The target is a glyoxalase from Cytophagia.

Target sequence: MQNTLETSPAEQIQNELLRPILKSQNGLILALFRHYLTKHKFNFARSSPEDQSVFIDHTLKKDQKFKNLMIGIIVGHFSAAQWQRYAPHEEELNRRIATMLIKRIDSQKAQLMG

Starting binder: DDELTEEEEEDFGDYRLIITVVYAAAKLEAKASGADLDEAMERAFDRAVDVLSGYSEKEKKALRKQFDRLRRIVKRKRAARQ

Structure prediction before any mutation:
């Protein structure tokens, strides 16, 4: 009955560990995505806002190598103890990290125009 | 319209990312506007080619070949759902 009042372990980890790390690593996240665009010879600035959003969403959902690199950067900030909290929830937390990365990059598309 | 299988996506090789993005963009356009999927795919492909920098004409022709293969896969998937 009271499950809406309980914060799951994954939700606690997201709020306590993931959000601060994503915020502190914002510059690196954008730099890595910009490098990804260059590597694939994609002129992001000439794409429509809609196509830009599709590209961001698609790459972080479907390019497993890039997705794992980006997740690794975030998780790499964990202490050993924090990693042990993360590991039992890895699948769910990786989905949350990917979603948070997509939203963060998409909200800052203007910075990828340069 | 159906998702591509992992094997189908991998078969596009070096063009996998571009082809799958084109398909994703086309599906969104078709769903949002009611446009014909094949026409939306052609438009999305034309936009993708326009934003590729550093691709040679040979590479663009190879990409067109892979896009035509995507169209055949999609046509077969739609026919199988009838």
């Amino acid at each position: 009955m009271q499950n809406t009042l309980e914060t799951s372990p994954a939700e606690q980890i997201q709020n306590e560990l993931l959000r601060p790390i994503l915020k502190s690593q914002n510059g690196l996240i954008l730099a890595l995505f910009r490098h990804y665009l260059t590597k694939h010879k994609f002129n992001f600035a000439r794409s429509s806002p809609e196509d830009q959003s599709v590209f961001i969403d698609h790459t972080l959902k479907k390019d497993q190598k890039f997705k794992n690199l980006m997740i690794g950067i975030i998780v790499g900030h964990f202490s050993a103890a924090q990693w042990q909290r993360y590991a039992p929830h890895e699948e769910e937390l990786n989905r949350r990290i990917a979603t948070m990365l997509i939203k963060r990059i998409d909200s800052q598309k203007a910075q990828l125009m340069g | 319209d159906d998702e591509l299988t992992e094997e189908e996506e991998e078969d596009f090789g070096d063009y996998r990312l571009i082809i799958t993005v084109v398909y994703a963009a086309a599906k969104l356009e078709a769903k949002a506007s009611g446009a014909d999927l094949d026409e939306a795919m052609e438009r999305a492909f034309d936009r993708a080619v326009d934003v590729l920098s550093g691709y040679s004409e040979k590479e663009k022709k190879a990409l067109r070949k892979q896009f035509d293969r995507l169209r055949r896969i999609v046509k077969r998937k739609r026919a199988a759902r009838q």

Every structure and outcome here comes from computation, not from an experiment.

The first mutant tried D50Y, and predicted binding dropped. In the parent, D50 in the binder's third helix formed a salt bridge with the target's R46. Tyrosine is bulkier and uncharged, which may explain the drop, but the mutant could not be placed reliably on the target, so its contacts were unknown.

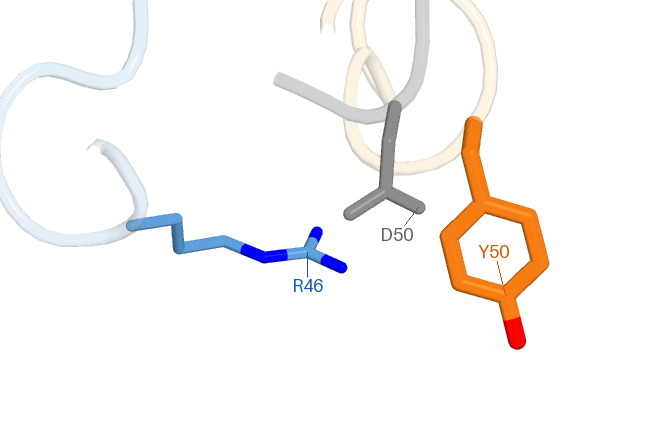
D50Y near target R46, overlaid on the parent's pose, with the old side chain gray, the new one orange and target residues blue. Throughout, dashed lines are the polar contacts of just the one model drawn; only those that persist from model to model count as bonds in the text.

V21S and D50Y were evaluated together, and this binder was predicted to bind more weakly than the parent. V21, in the binder's second helix, had rested against target F55 and H58, and serine offers those rings less nonpolar surface. No reliable pose emerged, and since D50Y had already done poorly alone, the effect of V21S remained open.

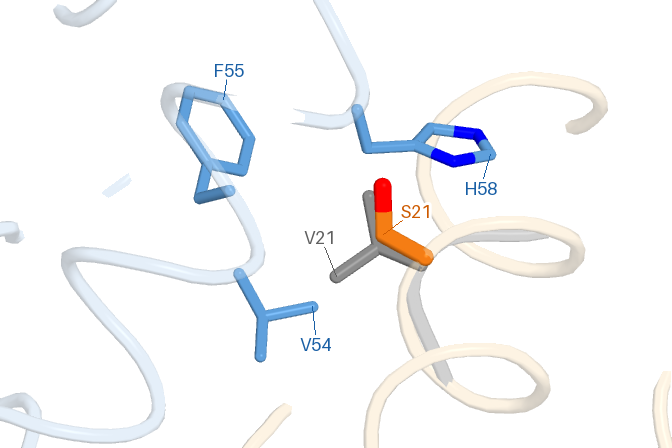
V21S overlaid on the parent's pose, with target V54, F55 and H58.

Modelled binding after T20I and V51S was weaker. Binder T20 had both touched and hydrogen-bonded to target H58, and isoleucine lacks its hydroxyl. Binder V51, at the end of the third helix, had lain against target F42 and R46 and made a backbone hydrogen bond with N43. Losing the hydroxyl or putting polar serine beside F42 could each have hurt, but the mutant's pose was uncertain.

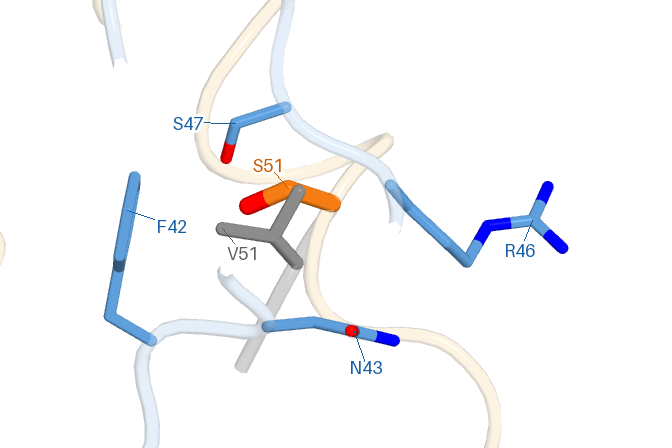
V51S with target F42, N43, R46 and S47.

With R47K and S53W, predicted binding fell. Binder R47, in the third helix, had formed a salt bridge with target D51, while S53, in the following loop, bonded backbone to backbone with target K41. Lysine keeps the charge but has fewer hydrogen-bond donors, and tryptophan might crowd the loop. The model found no convincing placement, and neither change was tested alone.

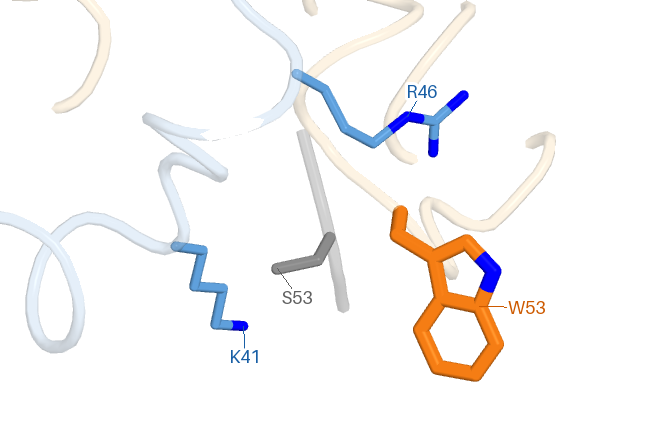
S53W overlaid on the parent's pose, with target K41 and R46.

Y55K gave a binder expected to bind more weakly than the parent. The ring of Y55, in the same binder loop, had leaned on target K41. The mutant had no dependable pose, but trading an aromatic surface for a positive charge next to another lysine was a plausible cause.

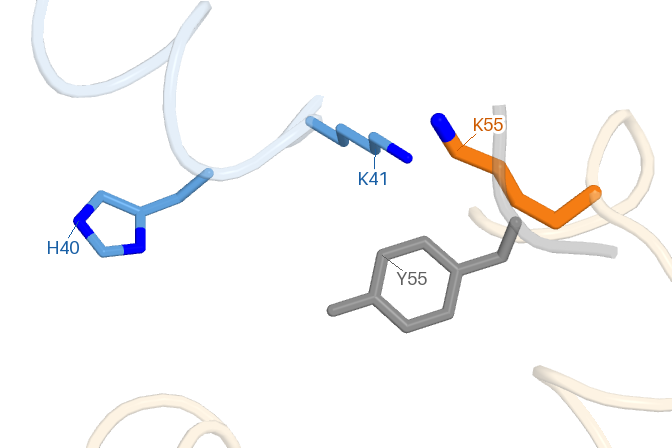
Y55K overlaid on the parent's pose, with target H40 and K41.

Predicted binding after E3D and V51A was much stronger. Binder position 3 had no lasting target contact before or after. A51 kept valine's contact with target F42 and its backbone bond to N43, but no longer touched R46. Binder I18 and L52 now reached F42 too, while L17 lost target T59 and D50 lost its salt bridge with R46. The smaller, still nonpolar alanine may have let the binder settle around F42, although it was not tested apart from E3D. This mutant became the parent.

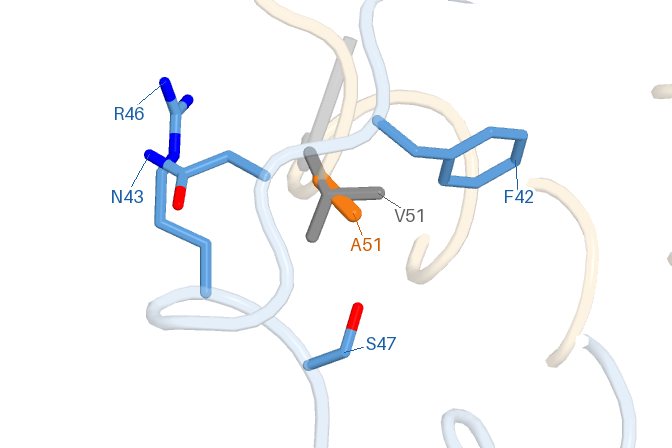
V51A with target F42, N43, R46 and S47.

The next mutant tried L17I and D50Y, and binding dropped sharply in the model. In the new parent, L17 in the second helix sat against target Y36, H40 and F55, and binder D50 had a hydrogen bond to R46 involving backbone. The mutant could not be positioned with confidence. D50Y had now fared badly even where there was no salt bridge to lose, hinting that tyrosine's bulk mattered, though L17I could also have been responsible.

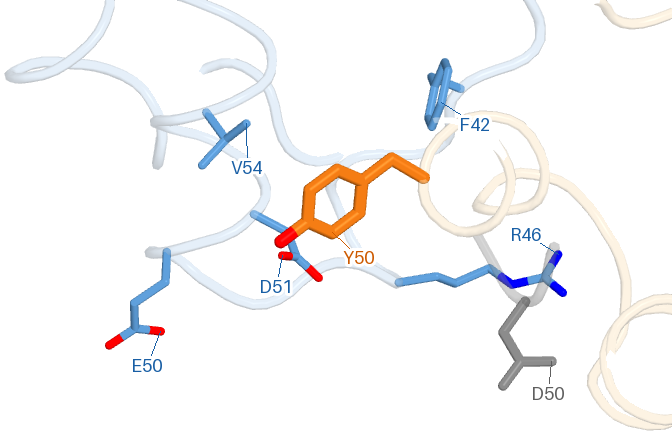
D50Y overlaid on the parent's pose, with target F42, R46, E50, D51 and V54.

A24E was evaluated alone and was predicted to bind far more weakly than the parent. A24, in the binder's second helix, had only grazed target V54 and H58. No trustworthy pose was found. There may have been too little room for glutamate, whose charge would also be costly to bury beside a valine.

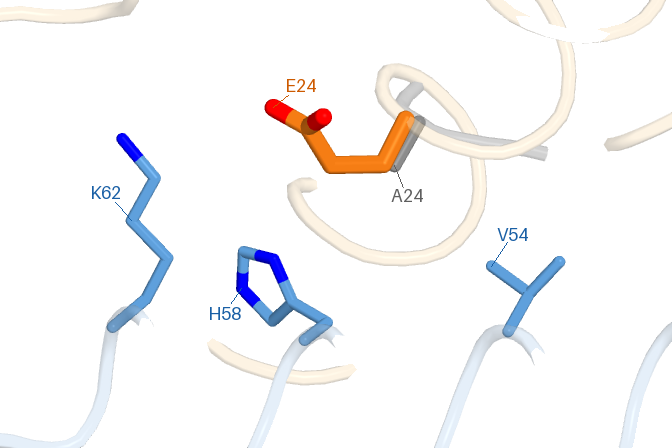
A24E with target V54, H58 and K62.

Computed binding after L17I alone was much weaker. Isoleucine is as hydrophobic as leucine but branches nearer the backbone, so in this parent it may have fitted poorly against target Y36, H40 and F55. The mutant's placement was too uncertain to confirm that. The result did show that L17I could produce a large drop without D50Y.

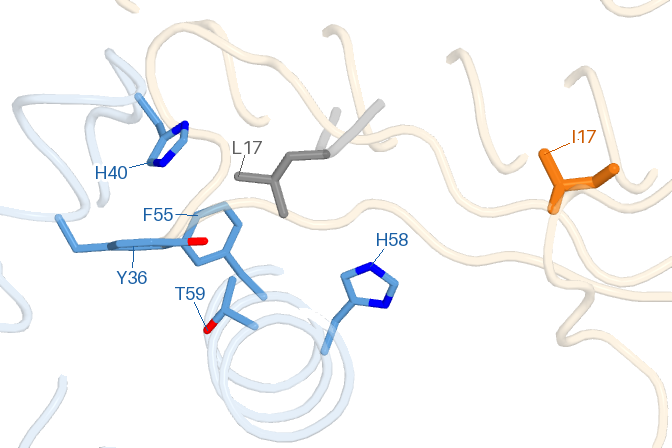
L17I overlaid on the parent's pose, with target Y36, H40, F55, H58 and T59.

With A51R and S53D, predicted binding fell steeply. Binder A51 had touched target F42, and the backbones of A51 and S53 had bonded to target N43 and K41, respectively. Long, charged side chains or new charges may not suit such a close backbone pairing, and arginine would also sit near target R46. With no reliable pose, the two changes could not be told apart.

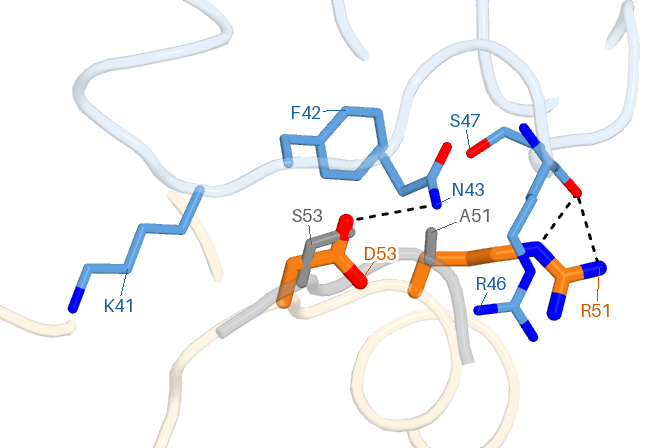
A51R and S53D with target K41, F42, N43, R46 and S47.

A32K and R71K together gave a binder predicted to bind more strongly than the parent. Position 32 lies in the binder's second helix and position 71 in its fourth, and neither made steady contact with the target before or after. The contacts did not explain the gain. Both changes were carried into the next parent.

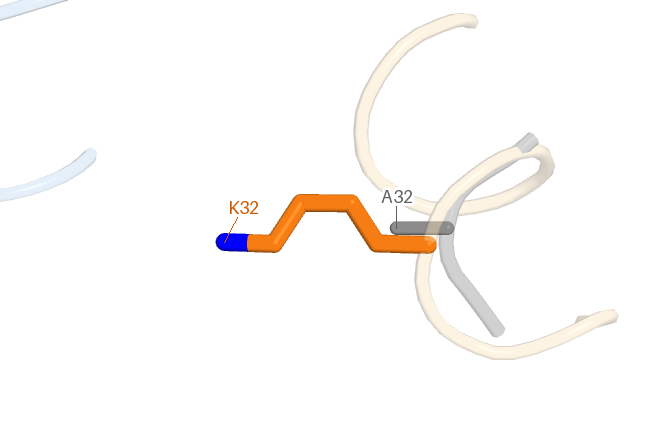
A32K, with no target residue close enough to be drawn.

Modelled binding after L17I on this parent was stronger. L17 had touched target Y36, H40, F55 and T59, whereas I17 kept H40 and reached D63. Binder R16 gained a salt bridge with D63, and A24 came to rest against target H58, suggesting a favorable shift of the second helix. The same change had been strongly unfavorable before A32K and R71K, so its effect appeared to depend on the rest of the binder, for reasons the contacts left unclear. This mutant became the parent.

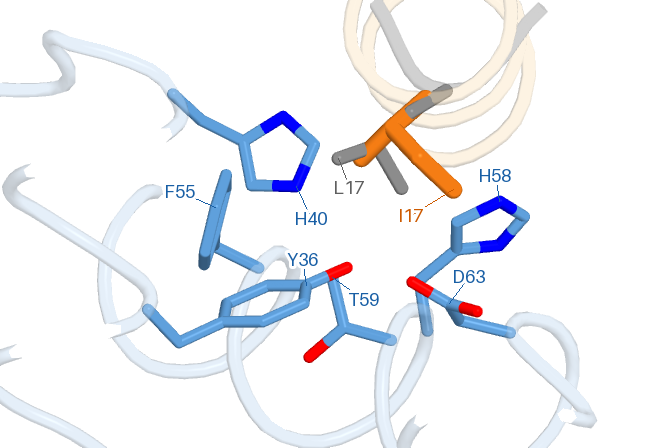
L17I with target Y36, H40, F55, H58, T59 and D63.

When R81A was tried, predicted binding held about steady. Position 81, at the end of the binder's fourth helix, made no stable target contact as either residue, which fitted the outcome. The parent was kept.

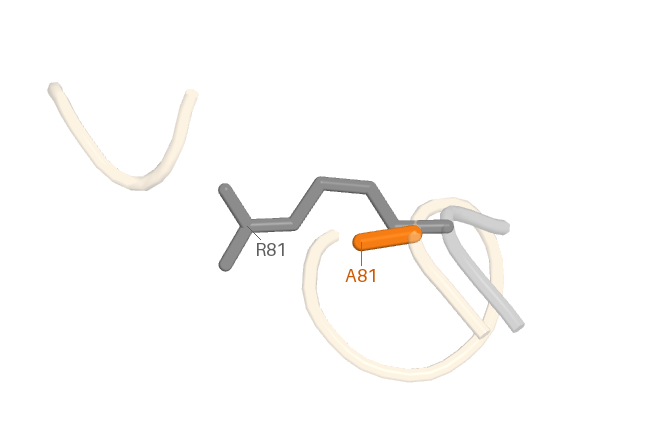
R81A, with no target residue close enough to be drawn.

E10K and V21S were evaluated together, and the binder was expected to bind more weakly than the parent. Position 10, in the first helix, had no steady target contact either way. S21 still touched target F55 and H58 and added a hydrogen bond with H58 involving backbone, but binder T20 and A24 no longer nestled against H58. Binder R16 exchanged its salt bridge with D63 for a bond to the backbone of target K62, E9 paired with K62, and I17 reached F55. These gains apparently did not offset the losses.

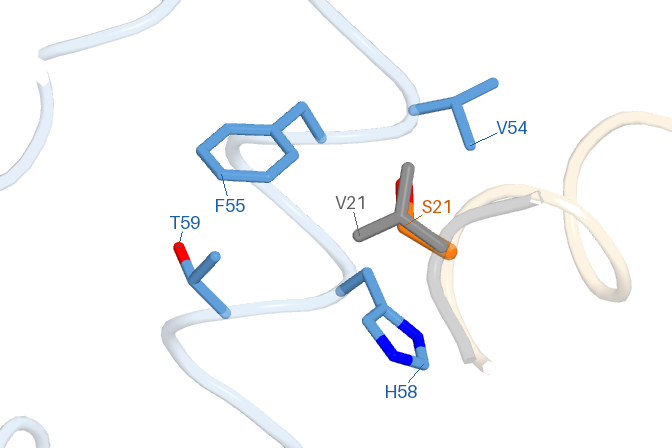
V21S with target V54, F55, H58 and T59.

Predicted binding after V21S and R81A was weaker. S21 again touched target F55 and H58 and bonded to H58, binder I17 reached F55, and T20 and A24 lost their close fit against H58. This time R16 kept its salt bridge. Because R81A alone had been about neutral, serine was the likely cause, probably through looser packing around H58.

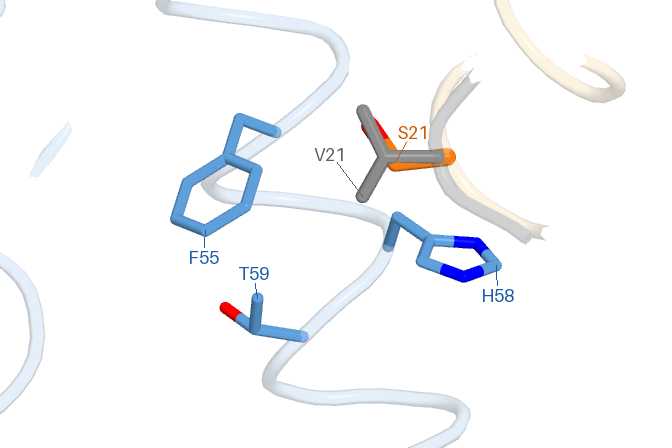
V21S with target F55, H58 and T59.

With V21S and R69K, binding dropped in the model. Position 69, in the fourth helix, had no lasting target contact. S21 touched and bonded to target H58 but lost F55, which I17 picked up. Binder E9 and R16 engaged target K62, while R16 lost D63 and A24 lost H58. A24 lost that contact in every V21S mutant of this parent, suggesting that valine helped seat the helix in a way serine's hydrogen bond could not replace.

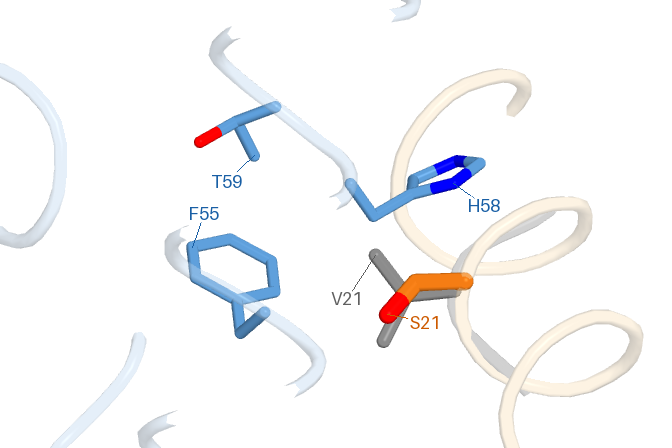
V21S with target F55, H58 and T59.

The best design overall carried E3D, L17I, A32K, V51A and R71K. It had a confidently modelled interface and was predicted to bind far more strongly than the starting binder.

Final binder: DDDLTEEEEEDFGDYRIIITVVYAAAKLEAKKSGADLDEAMERAFDRAVDALSGYSEKEKKALRKQFDRLKRIVKRKRAARQ

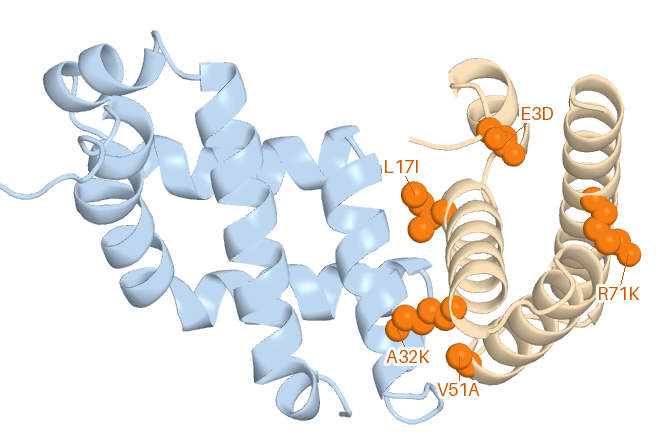
The whole final complex, with the target pale blue, the binder pale orange and the side chains that differ from the start as orange spheres.

The predictions favored a binder that held two neighboring parts of this target. At the first, the binder's second helix covered target F55 and H58 with compact side chains: nonpolar V21 against both rings, small A24 against H58, and T20 supplying both packing and a hydrogen bond to H58. Binder position 17 offered a hydrophobic side chain to target H40, with isoleucine preferred over leucine only once A32K and R71K were present, and R16 paired with target D63.

At the second, the target's loop from K41 to R46 met the backbone of binder positions 50, 51 and 53. The predictions favored a small nonpolar residue at binder position 51 beside target F42, with L52 also covering that ring, and aromatic Y55 against target K41. Binder R47 formed a salt bridge with target D51, whereas the one between binder D50 and target R46 proved dispensable.

The predictions argued against glutamate at binder position 24, tyrosine at 50, lysine at 55 and serine at 21. Isoleucine at 20, lysine at 47, serine or arginine at 51, and tryptophan or aspartate at 53 also appeared in weaker mutants, but only in pairs, so the case against each was less certain.